Researcher: The target is an MBL fold metallo-hydrolase from Alphaproteobacteria.

Target sequence: MDDRKQALLTERRARRFSRRWLLRGLGLVGLGSGAFALTPARSNSYYDGPVSDHFDGVRFFNPGGNNPEGFGRFLKWQLTSRAEAWPATFAPQADMMPKLSAEIQGNVQVTAIGHASFLCQTGGCNILIDPVYAERASPVRFAGPKRVNAPGIAFEALPQIHAVIVTHNHYDHMDVGTLKRLWQRDNPRFITPLGNDTILRDEVGAIEVVALDWDQGMTVAYAANSGAAIEIIAVPTQHWSARGTRDRMHALWASFIVKNGSTTVYAVGDSGFGDGRTFQHVRTRHPKIQLALLPIGAYEPRWFMSTQHMNPAEAVAAFQLCGAERALGHHWGTFQLTNEAIDAPPKALALALQASGIAVDRFVPSWPGVKVQAGIMRIKDW

Starting minibinder: SFSDTIEETEDGYDATVRITYPPDPDDPDGSSRTRDLRVIVNPFLFMRVTRDDGRVYERFLNELVI

Modeller: All structures and binding changes here are computed predictions, not laboratory measurements.

Researcher: Round 1 is V65A. The binder's loop residue V65 rests against target A137, Y171, D172 and L337. Would I regret ordering it, binding-wise?

Modeller: No, predicted binding improves, and this becomes the template, the design that mutations build on. A65 keeps only target D172, and the binder shifts so that its N62 meets target P145 and releases its hydrogen bond to Q78. A smaller side chain may let the loop settle better.

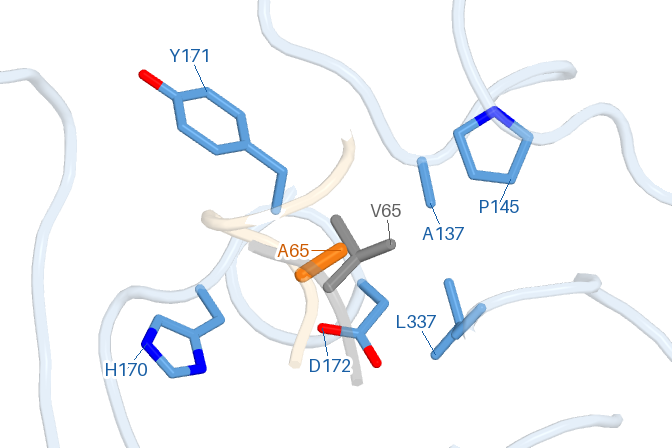
V65A near target A137, Y171, D172 and L337, with the old side chain gray, the new one orange and target residues blue. Only one of the repeated predictions is pictured each time, with dashes for its possible hydrogen bonds; the text counts only contacts that most of the models share.

Researcher: Round 2 is L45A, in the binder's fourth strand, where leucine grazes target T245. Which way does it push binding?

Modeller: Downward, in the prediction, so L45 stays. Alanine has no lasting contact, the binder moves, and its M47 and L61 leave target L79 and Q78. Leucine may help position that part of the binder.

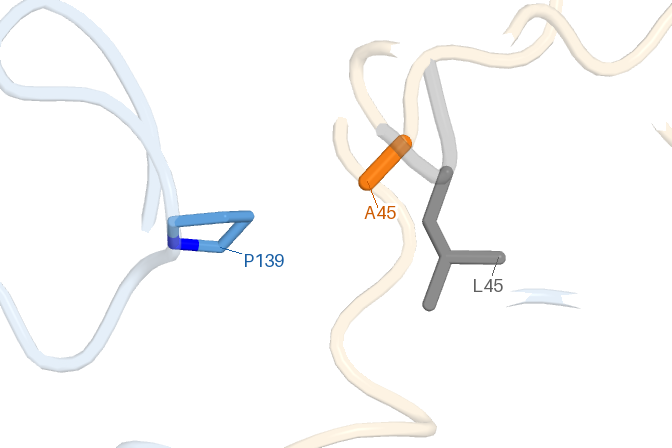
L45A with target P139, the old binder overlaid on the new pose.

Researcher: Round 3 is F2L, in the first strand, where the ring lies against target K76 and T80. Is it affinity-enhancing, reducing or neutral?

Modeller: Affinity-reducing, as modelled, so it is dropped. Leucine only brushes target G72 and K76, and in the shifted pose binder F44 loses target V140. A flat ring probably covers this helix surface better than a branched chain.

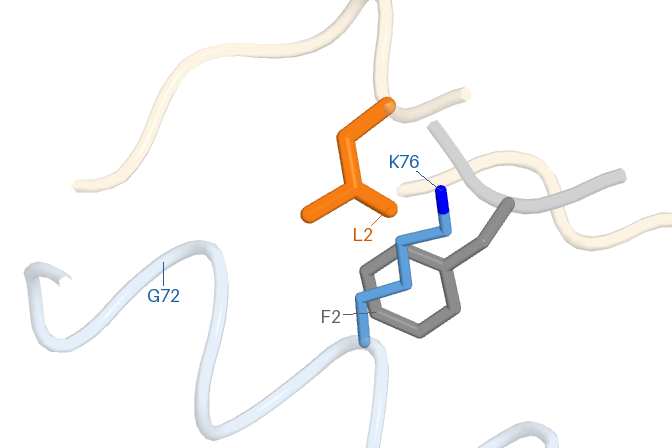
F2L beside target G72 and K76, the old binder overlaid on the new pose.

Researcher: Round 4 is N62H/I66P. Binder N62 touches target P145 and L337, hydrogen-bonding to the latter's backbone. The terminal I66 nestles among target F74, W77, M305 and L337, its backbone bonding to W240 and H309. Is this a gain-of-binding variant?

Modeller: No, the predicted loss is large, and the template stands. The binder cannot be placed with confidence, so its contacts are unknown. Proline's rigid backbone might disrupt the tail, but either mutation could be responsible.

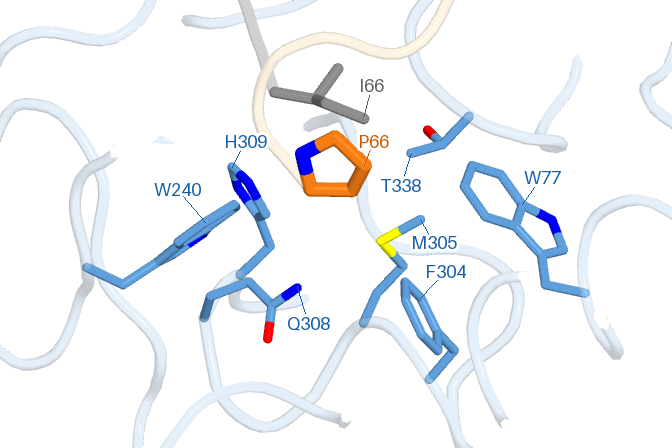
I66P with target W77, W240, M305 and H309.

Researcher: Round 5 is F2Y, again replacing the ring against target K76 and T80. Should it bind worse than the template?

Modeller: No, it is expected to bind better and becomes the template. Tyrosine keeps both contacts. Binder I6 gains target G72 and E10 gains a backbone hydrogen bond to target R246, while binder E63 loses F71. Together with F2L, this suggests an aromatic ring suits the site, though the contacts don't show why the hydroxyl helps.

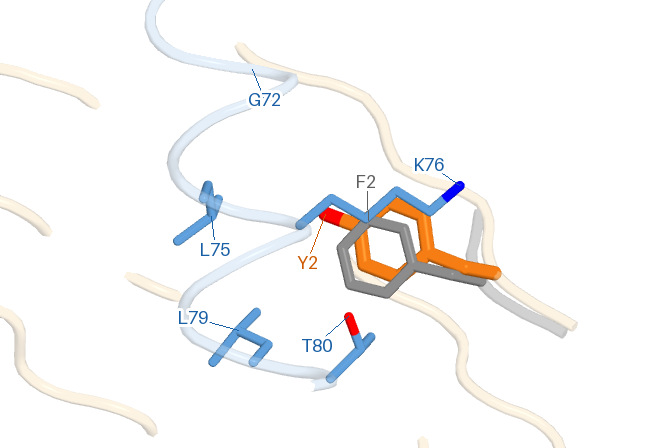
F2Y beside target K76, L79 and T80, the old binder overlaid on the new pose.

Researcher: Round 6 is N62L. The binder's asparagine touches target P145 and bonds to L337's backbone. What does that do to the complex's strength?

Modeller: Nothing notable is predicted, so N62 stays. Leucine trades the hydrogen bond for nonpolar contact with target F74, P145 and L337. The binder shifts, picking up contacts through L37, L45 and F46 while losing others through M47 and R59. These changes may cancel.

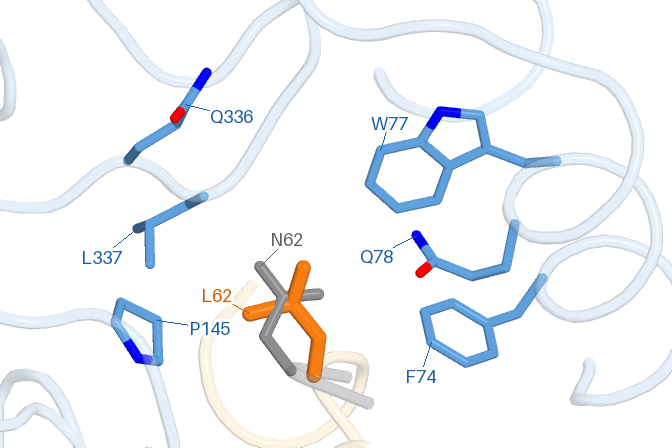
N62L among target F74, P145 and L337.

Researcher: Round 7 is I19H/F44L. Binder I19, in the second strand, skims target L79 and T80, while loop residue F44 skims V140. Would I regret ordering this pair?

Modeller: Not really; predicted binding is about unchanged, and neither is kept. H19 settles against target T80 and binder Y2 reaches L79, while L44 still only grazes V140. Both positions may be too peripheral for these swaps to matter.

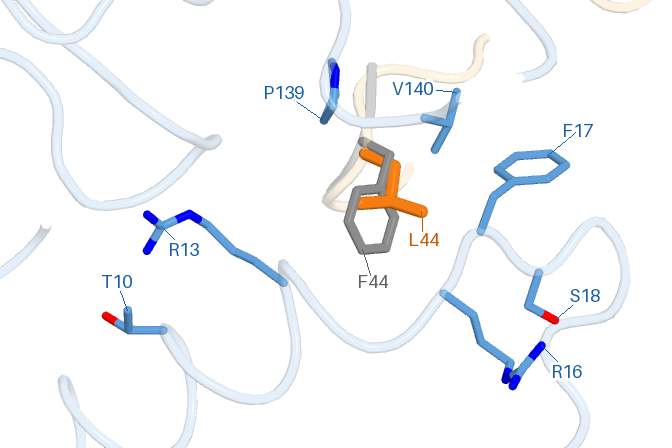
F44L with target residues including P139 and V140.

Researcher: Round 8 is F44Q, putting a polar group in place of that ring near target V140. In which direction does binding go?

Modeller: It stays roughly level in the prediction, so the template stands. Glutamine makes no consistent contact, suggesting the ring contributes little here.

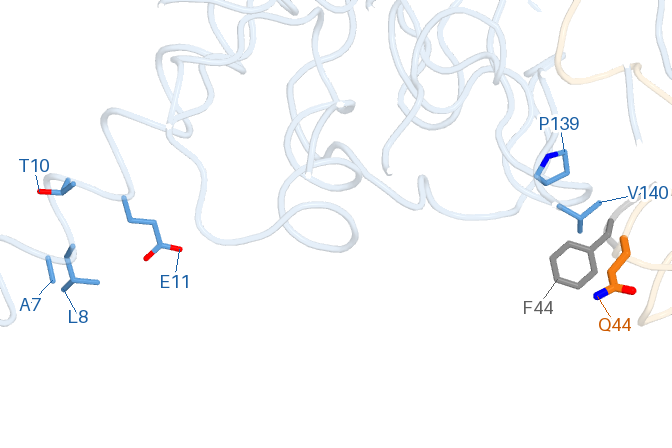
F44Q with target residues including P139 and V140.

Researcher: Round 9 is E63L. This binder loop glutamate lies against target F74 and W240 and forms a salt bridge with R248. How would you categorise it?

Modeller: Predicted affinity-neutral, so E63 stays. Leucine gives up the salt bridge but touches target F71 as well as F74 and W240. The pose moves, costing binder Y13, L61 and I66 some contact. Hydrophobic packing on these rings may offset the lost charge pair.

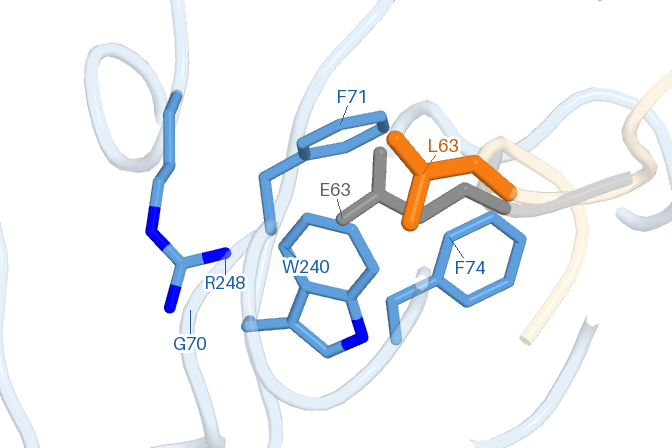
E63L among target F71, F74, W240 and R248.

Researcher: Round 10 is M47W/I66V. Binder M47, in the fourth strand, touches target L79. I66 sits among target F74, W77, M305 and L337, with backbone bonds to W240, Q308 and H309. Does this variant gain binding?

Modeller: No, it is predicted to lose binding and is dropped. W47 spreads over target L75, Q78 and L79, but binder R59 and L61 lose packing against Q78. V66 loses target F74 and the bonds to W240 and Q308. Tryptophan may crowd its neighbours, or valine may underfill the pocket; the pair doesn't separate these effects.

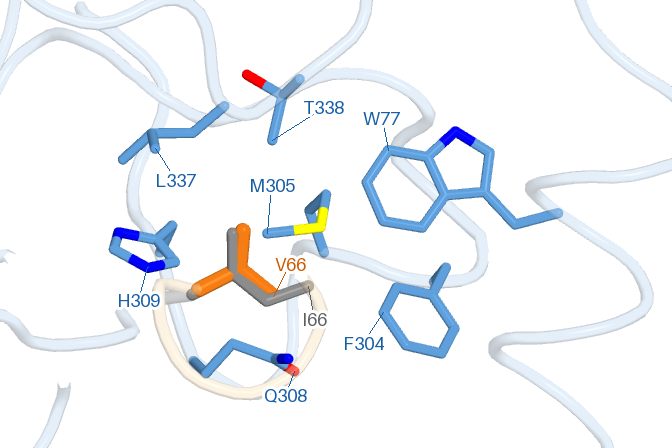
I66V beside target W77, M305, H309 and L337.

Researcher: Round 11 is P43S/F44L, in one binder loop. P43 has no regular target contact, and F44 grazes target V140. Should this bind worse than the template?

Modeller: No, the prediction is better, and both mutations enter the template. S43 lightly touches target T245, and L44 now rests on P139. Removing proline may free the loop to seat the leucine. F44L brought no gain alongside I19H, but without P43S alone, serine cannot take sole credit.

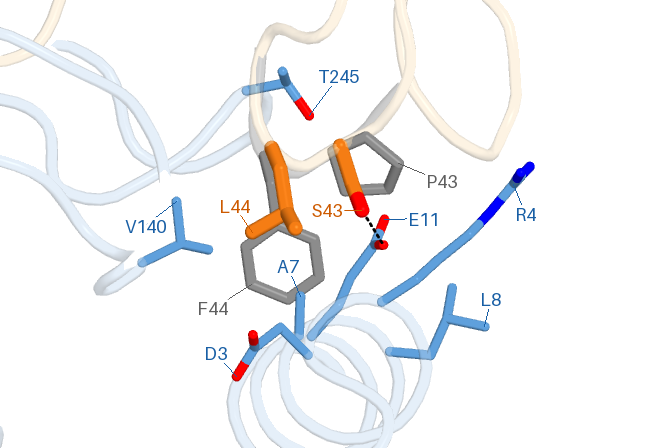
P43S/F44L with target residues including V140 and T245.

Researcher: Round 12 is D11E, at a binder loop position in faint contact with target T245. What happens to the complex's strength?

Modeller: Little changes in the prediction, so D11 stays. The pose shifts and E11 makes a backbone hydrogen bond to T245. The charge is conserved, and this extra bond apparently adds little.

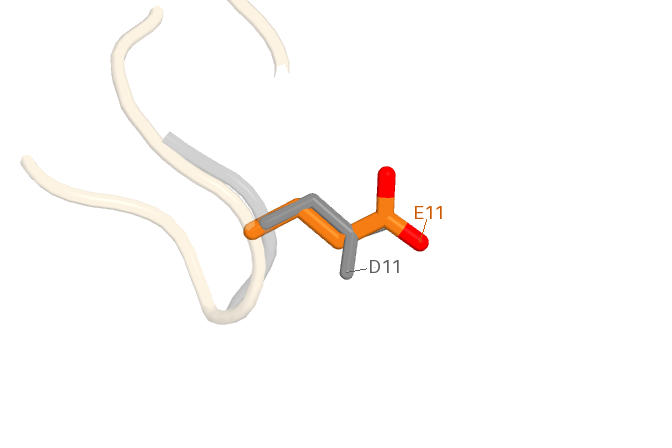
D11E, with the old binder overlaid on the new pose and no target residue close enough to draw.

Researcher: Round 13 is I66Y. The binder's isoleucine occupies the pocket of target F74, W77, M305 and L337, with backbone bonds to W240 and H309. Would I regret ordering it?

Modeller: Probably; predicted binding is much worse, so I66 stays. Tyrosine reaches target W240, F304 and Q308 but loses L337, and its backbone bonds to H170 instead of H309. Binder F60 leaves target S138, P139 and G144 for F142. The bulky ring seems to unseat the tail, despite its wider reach.

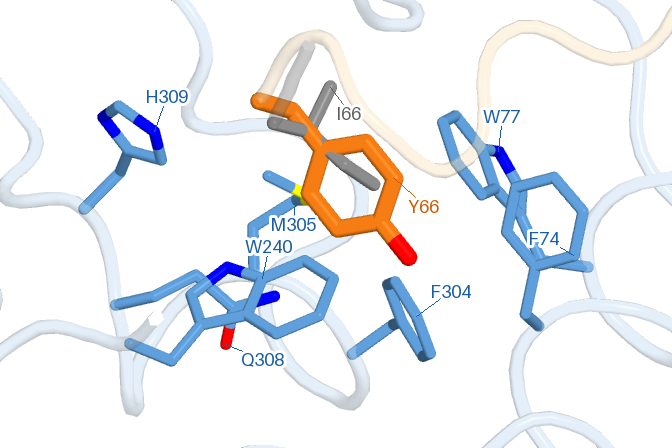
I66Y among target F74, W77, W240, F304 and M305.

Researcher: Round 14 is Y13H, in the binder's second strand, where tyrosine lies against target F71 and T245. Which way does binding move?

Modeller: Downward, as computed, so Y13 stays. Histidine keeps F71 but loses T245, and the shifted binder's L61 also leaves target F71. The smaller, more polar ring probably cannot bridge the helix and loop.

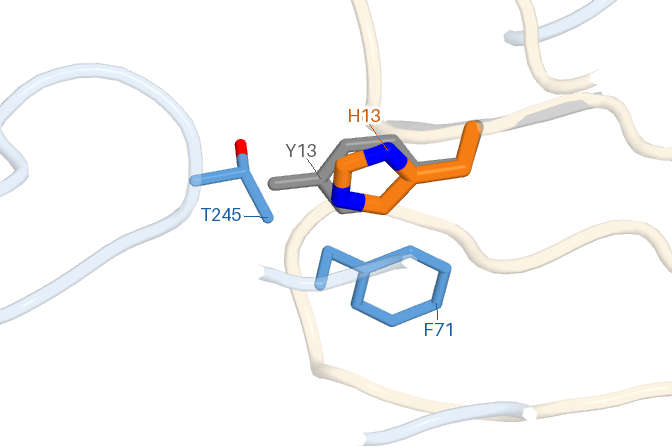
Y13H with target F71 and T245, the old binder overlaid on the new pose.

Researcher: Which design is best overall?

Modeller: The one carrying F2Y/P43S/F44L/V65A. Its interface is confidently modelled, and its predicted binding is far better than the starting design's.

Final sequence: SYSDTIEETEDGYDATVRITYPPDPDDPDGSSRTRDLRVIVNSLLFMRVTRDDGRVYERFLNELAI

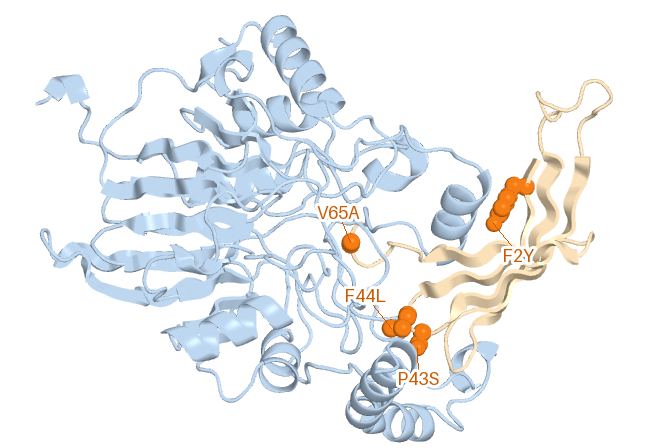
The final complex, with the target pale blue, the binder pale orange and side chains that differ from the start as orange spheres.

Researcher: What does this target want from a binder?

Modeller: The predictions favor a closely fitted tail. Binder I66 supplies a medium-sized hydrophobic group to the pocket of target F74, W77, M305 and L337, with a small alanine preferred at 65. Binder F60, L61 and L64 add packing around target P139, F74 and Y171 respectively, though no round varies them.

Away from the tail, the predictions favor tyrosine at binder position 2, against target K76 and T80, and at 13, spanning F71 and T245. They also favor leucine at 45 and the S43/L44 pair. Positions 62 and 63 each accept leucine in place of their polar residues, without gain.

They argue against shrinking binder positions 2, 13 or 45, and against tyrosine at 66. Proline and valine at 66 are also suspect, although each appears only with another mutation. Extra contacts seem worthwhile only if the rest of the binder stays well seated.